The binder covers a mixed surface on its target, a vertebrate nucleoside diphosphate kinase. Helices there expose leucine and aromatic side chains among charged residues, and neighbouring loops add lysines and small polar groups.

Target sequence: MSPCMERTLIAVKPDGVQRRLVGQIMQRFEQRGFKLVGLKMLQVSDDLLSQHYCELRTKPFYPRLLHYMTSGPVVAMVWEGHKVVQTSRTMVGHTNPAEAQAGTVRGDFSFHVSRNVVHASDSLEGAQREIQLWFQRKELLNWDCCDQTITYAF

The starting design is a 93-residue minibinder: SRDREYKEVVERRIDELEALLEELDRADRRRRRRRGGGRKRRRRREFRRELRELIRDFKDLAEVSGSISSDDFAILFEFLKEDVEAFIRKLKQ

All structures and binding effects described here come from computation, and none has been measured.

The binder meets the target mainly through its second and third helices. Its L61, V64, I68, L76, F79 and L80 cover a hydrophobic patch formed by target L56, F61 and L65. Its acidic residues form salt bridges: E63 with target K59, D71 with target R89 and R106, and D83 with target R64. Each trial mutates the binder and is compared with the reference, the best design so far, initially the starting design.

Trial 1 introduces L61W and I75W, and predicted affinity is far lower. Binder L61 originally rests against target F61, and I75 against target S114 and N116. No reliable bound arrangement emerges for the mutant, so crowding by the bulky tryptophans is only a plausible guess.

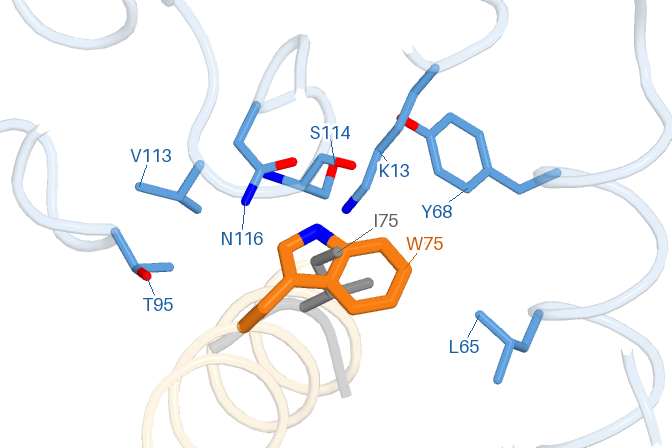
I75W is shown with the old side chain in gray, the new one in orange, and target residues including Y68, S114 and N116 in blue. Only one of the repeated predictions is pictured each time, with dashes for its possible hydrogen bonds; the description keeps to bonds found in a majority of the models.

In trial 2, the D60Q, I75D mutant is predicted to bind more weakly. Binder position 60 keeps target P60 but loses K59 and F61, while position 75 trades its packing for a salt bridge with target K13. The new charge pair may not repay the lost packing.

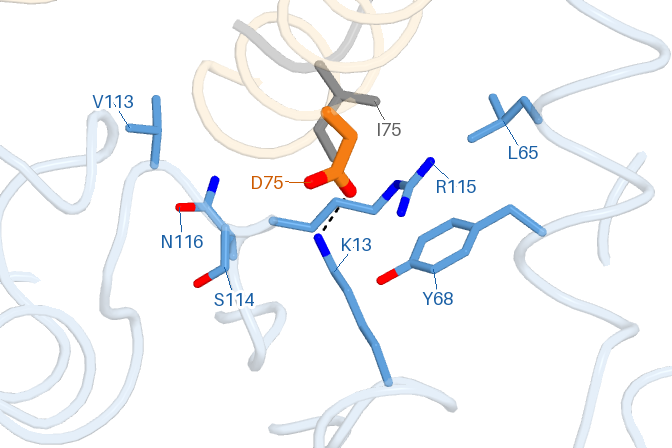
I75D is shown with target K13, S114 and N116.

Trial 3 combines R2P, L61Q and E78Q, and predicted affinity decreases sharply. The mutant cannot be placed on the target with confidence. Removing R2's charge from near target R89 should be harmless, so likelier causes are a polar glutamine facing target F61 or altered packing against target V113 and S114.

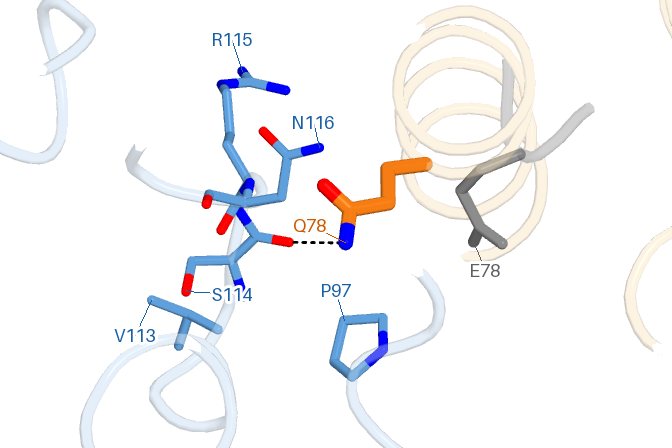
E78Q appears beside target V113 and S114.

Trial 4, I68N with D71H, is predicted to be strongly deleterious. The binder shifts, and its loop residue 68 leaves target L56. H71 hydrogen-bonds to target R89, but a mostly neutral histidine does not reproduce the aspartate's salt bridges. Either loss could contribute.

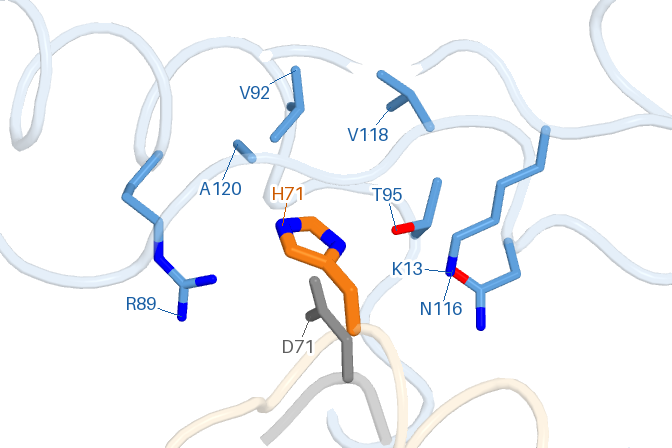
D71H is drawn with target R89, V92 and T95.

With D72N and A74L in trial 5, predicted affinity is much lower. Binder L74 gains packing against target T95, while N72 still touches target Y53 but no longer hydrogen-bonds to it. Binder L76 also loses target L65, suggesting that the third helix sits less snugly.

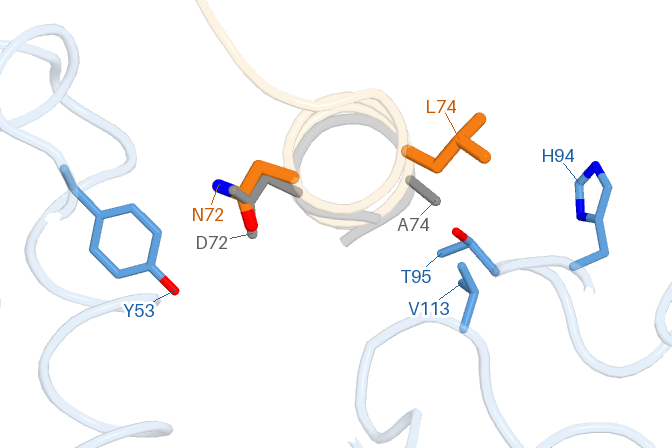
A74L and D72N are shown with target Y53 and T95.

Trial 6 makes D60N and D71M, and predicted affinity decreases. Binder N60 hydrogen-bonds to target K59 but loses F61. The binder moves, and M71 lies against target V92 and R115, apparently a poor exchange for the aspartate's pairing with arginines.

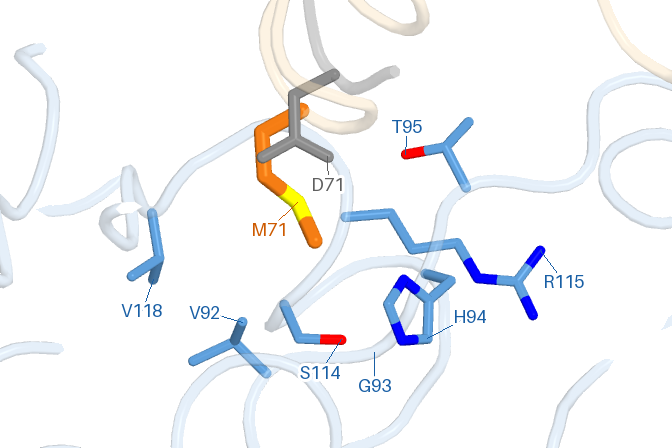
D71M appears with target V92, T95 and R115.

The trial 7 mutant, carrying D60I, E63A and D71Y, is predicted to bind more weakly. Binder I60 keeps the old packing, but A63 cannot pair with target K59. In the repositioned binder, Y71 hydrogen-bonds to the backbone of target R89 and touches V92 and A120. The missing salt bridges are a likely cost.

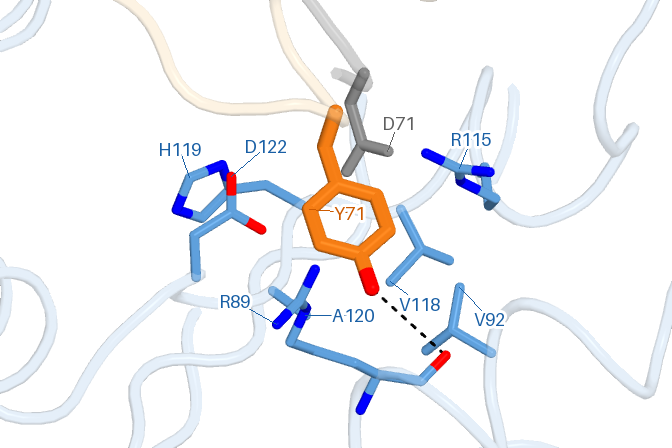
D71Y is shown among target R89, V92 and A120.

Trial 8 pairs V64F with S67A, and predicted affinity decreases greatly. Binder F64 reaches beyond target L56 to E55, K59 and F61, but A67 lacks the hydroxyl that bonds to target E55. Binder E63 also loses its salt bridge, so the broader packing may come at the expense of polar contacts.

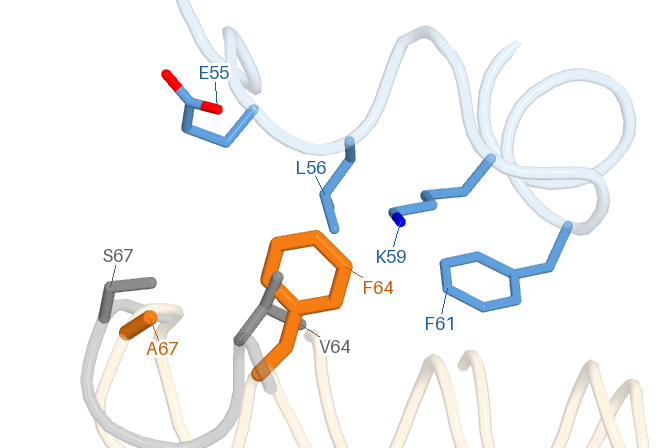
V64F and S67A are drawn with target E55, L56, K59 and F61.

In trial 9, E63K and L80P together are predicted to be highly deleterious. There is no dependable model of the complex, but chemistry suggests reasons. Lysine would face target K59 with a like charge, and proline could disrupt the third helix where leucine meets target F61.

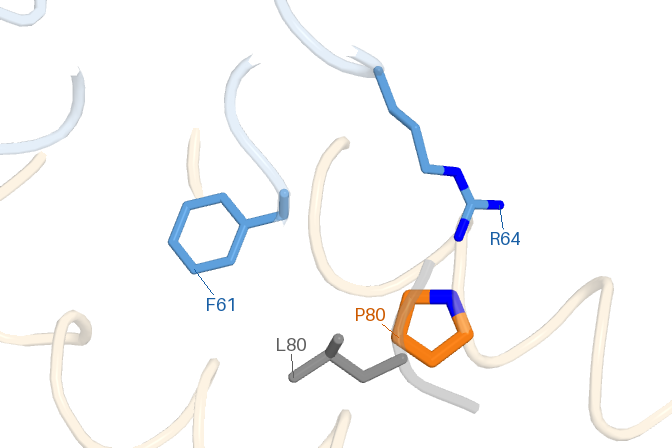
L80P appears with target F61 and R64.

Trial 10 introduces I68L and L76M, and the design is predicted to bind much more weakly. Both residues keep their target partners, L56 for position 68 and L56, F61 and L65 for position 76. Binder D60 loses target P60 and F61, but the contacts hardly explain so large a drop.

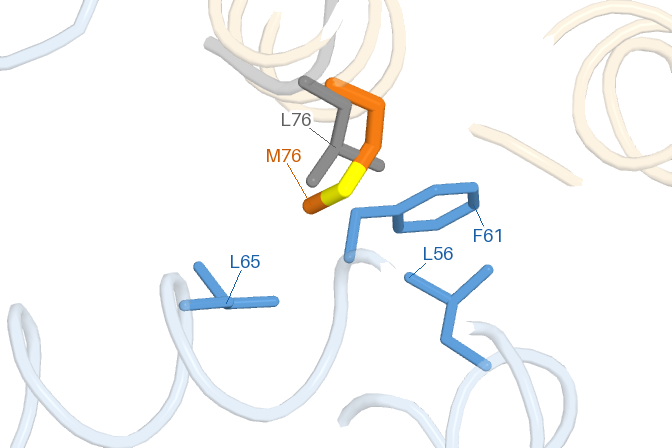
L76M is shown with target L56, F61 and L65.

For S70L with L80F, in trial 11, predicted affinity is far lower. Binder L70 cannot make the serine's hydrogen bond to target R89. F80 stays on target F61, but binder D60 comes away from target K59, P60 and F61, perhaps because the larger ring disturbs the fit there.

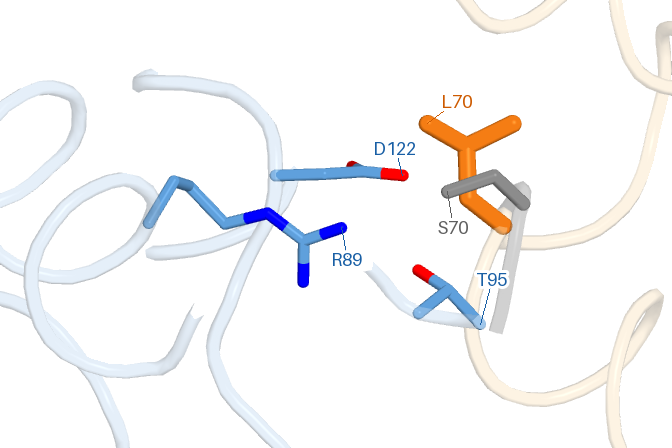
S70L is drawn with target R89, T95 and D122.

Trial 12, D57A with L61R, is predicted to be deleterious. These positions give up target P60 and F61, respectively. The binder settles differently, with its E50 and E53 pairing with target R64 and K59, but these bridges seem not to replace the original packing.

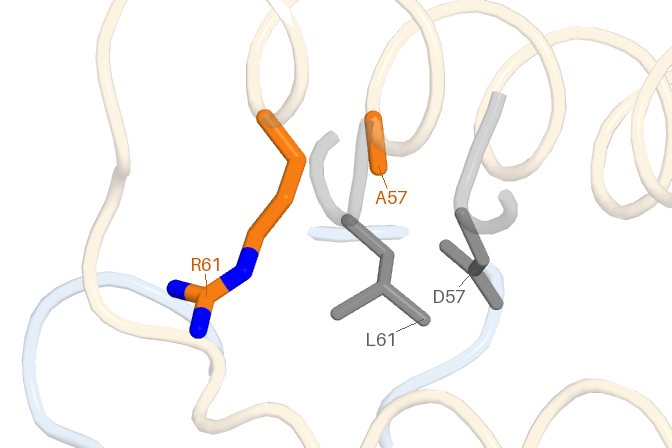
D57A and L61R are shown with the old binder overlaid on the new pose and no target residue near enough to draw.

Trial 13 brings S69T, L80Y and E82M, and predicted affinity decreases steeply. Binder T69 gains contact with target D122, Y80 remains against target F61, and M82 has no lasting partner. The binder shifts, and its D57 and D60 lose packing. As in trial 11, an aromatic residue at 80 may unsettle the second helix.

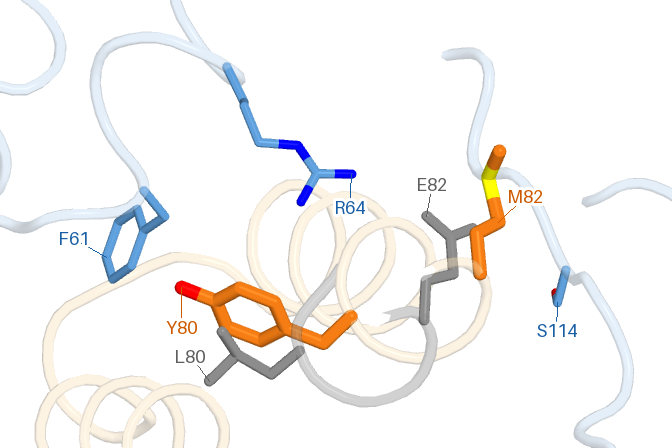
L80Y and E82M appear with target F61, R64 and S114.

With D57E, L61V and S67R, the trial 14 design is predicted to bind more weakly. Binder E57 exchanges target P60 for a salt bridge with R64, V61 keeps target F61, and R67 loses the hydrogen bond to target E55. The binder moves, and its L76 and L80 give up hydrophobic contacts, which may outweigh the new bridge.

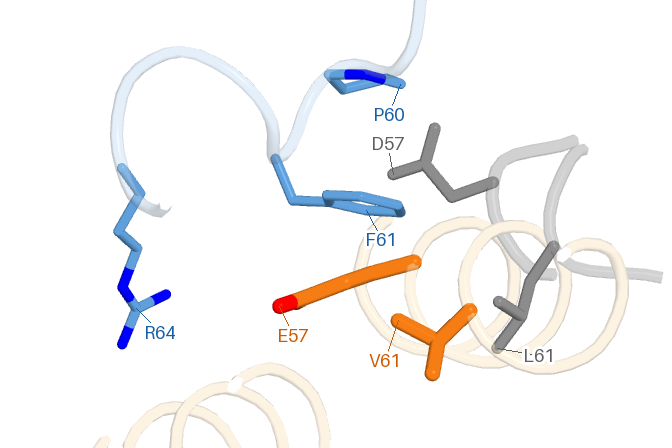
D57E and L61V are shown with target P60, F61 and R64.

Trial 15, D60I with V64L, is predicted to be roughly neutral. Binder I60 retains target K59, P60 and F61, while L64 switches from target L56 to K59 and F61. Binder R2 gains target H94, but E63, S67 and S70 lose their polar bonds. Gains and losses may cancel, and the starting design remains the reference.

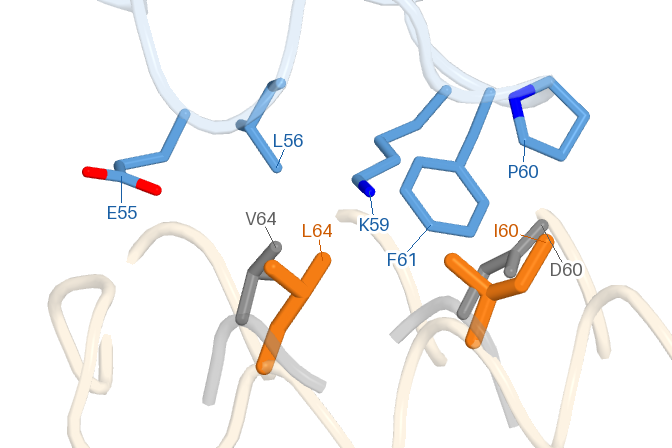
D60I and V64L are drawn with target L56, K59, P60 and F61.

Trial 16 makes D60E and I68T, and the design is predicted to bind more tightly. Longer by a methylene, binder E60 keeps the packing against target K59, P60 and F61 and adds a salt bridge to K59. T68, branched like isoleucine, still touches target L56, though binder S70 loses its hydrogen bond. The bridge is a plausible cause, but neither mutation is tested alone. Both enter the reference.

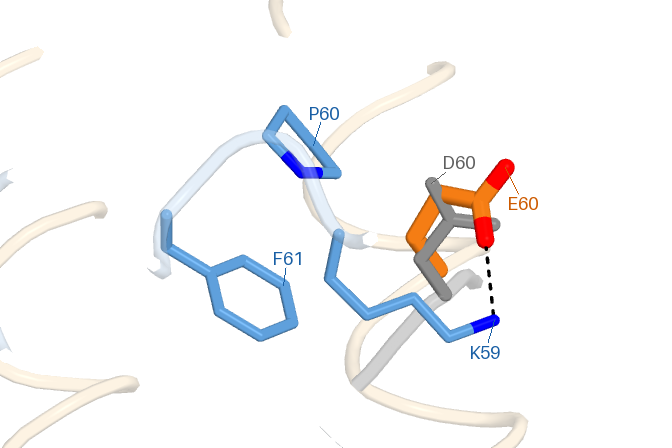
D60E appears with target K59, P60 and F61.

In trial 17, S70L and F79W leave predicted affinity about unchanged. Binder S70 now only grazes the target, so it has little to lose. W79 adds target Y68 to its packing but drops a backbone hydrogen bond with target R64, while binder L76 and L80 lose target L65 and F61, respectively. These changes may balance, and neither mutation is kept.

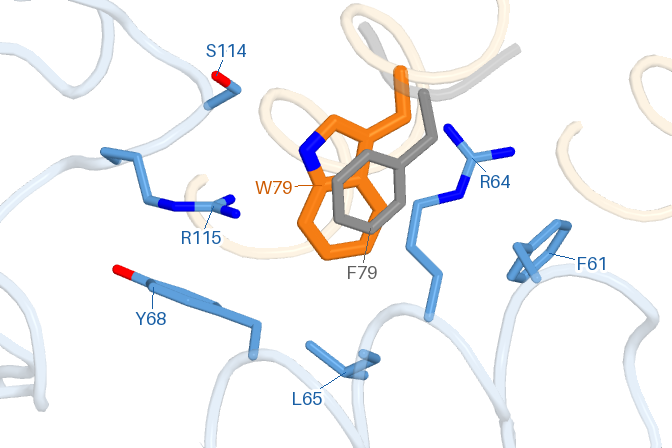
F79W is shown with target R64, L65, Y68 and S114.

Trial 18 combines E53Y, I75M and F79W, and predicted affinity is higher. Binder M75 keeps target S114 and exchanges N116 for Y68. W79 lies against target R64, L65, Y68 and S114, and now also hydrogen-bonds to the S114 backbone. Binder position 53 has no persistent target contact before or after, and binder T68, D72 and L76 lose some packing. Flexible methionine may help the tryptophan settle, although the contributions cannot be separated. All three mutations are carried forward.

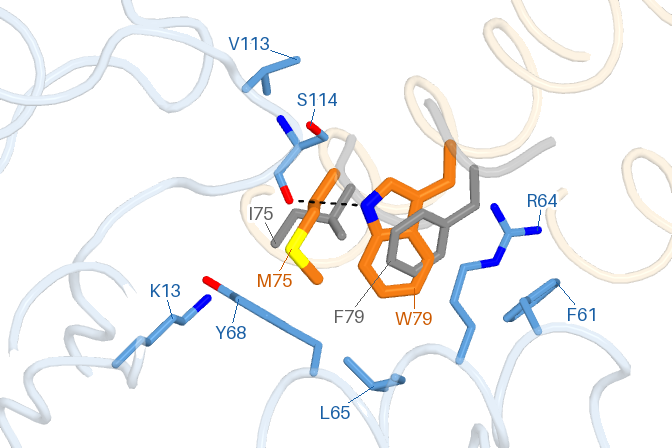
F79W and I75M are drawn with target R64, L65, Y68 and S114.

The best design overall is that of trial 18, which differs from the start by E53Y, D60E, I68T, I75M and F79W. It is predicted to bind more tightly than the start, with a confidently modelled interface.

Final sequence: SRDREYKEVVERRIDELEALLEELDRADRRRRRRRGGGRKRRRRREFRRELRYLIRDFKELAEVSGSTSSDDFAMLFEWLKEDVEAFIRKLKQ

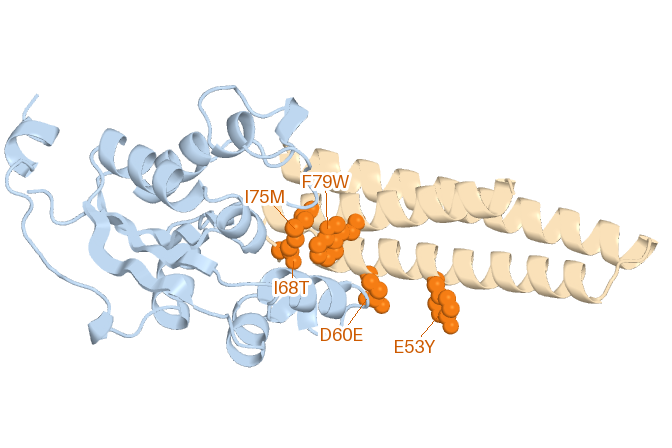
The whole final complex is shown with the target in pale blue, the binder in pale orange and the side chains that differ from the start as orange spheres.

Against this target, the predictions favor a closely fitted hydrophobic centre bordered by acidic side chains, though every lesson comes from mutations made in groups. Binder positions 61, 64, 76 and 80 suit medium-sized aliphatic residues around target L56 and F61. Methionine at 75 and tryptophan at 79 together cover target Y68 and S114. The favored binder acids are glutamates at 60 and 63 for target K59 and aspartate at 71 for target R89 and R106. Binder D83, never varied, pairs with target R64.

The predictions argue against replacing binder D71 with an uncharged residue, placing bulky or polar side chains at 61, and putting aromatics or proline at 80. They favor new salt bridges that preserve the existing packing over those that take its place.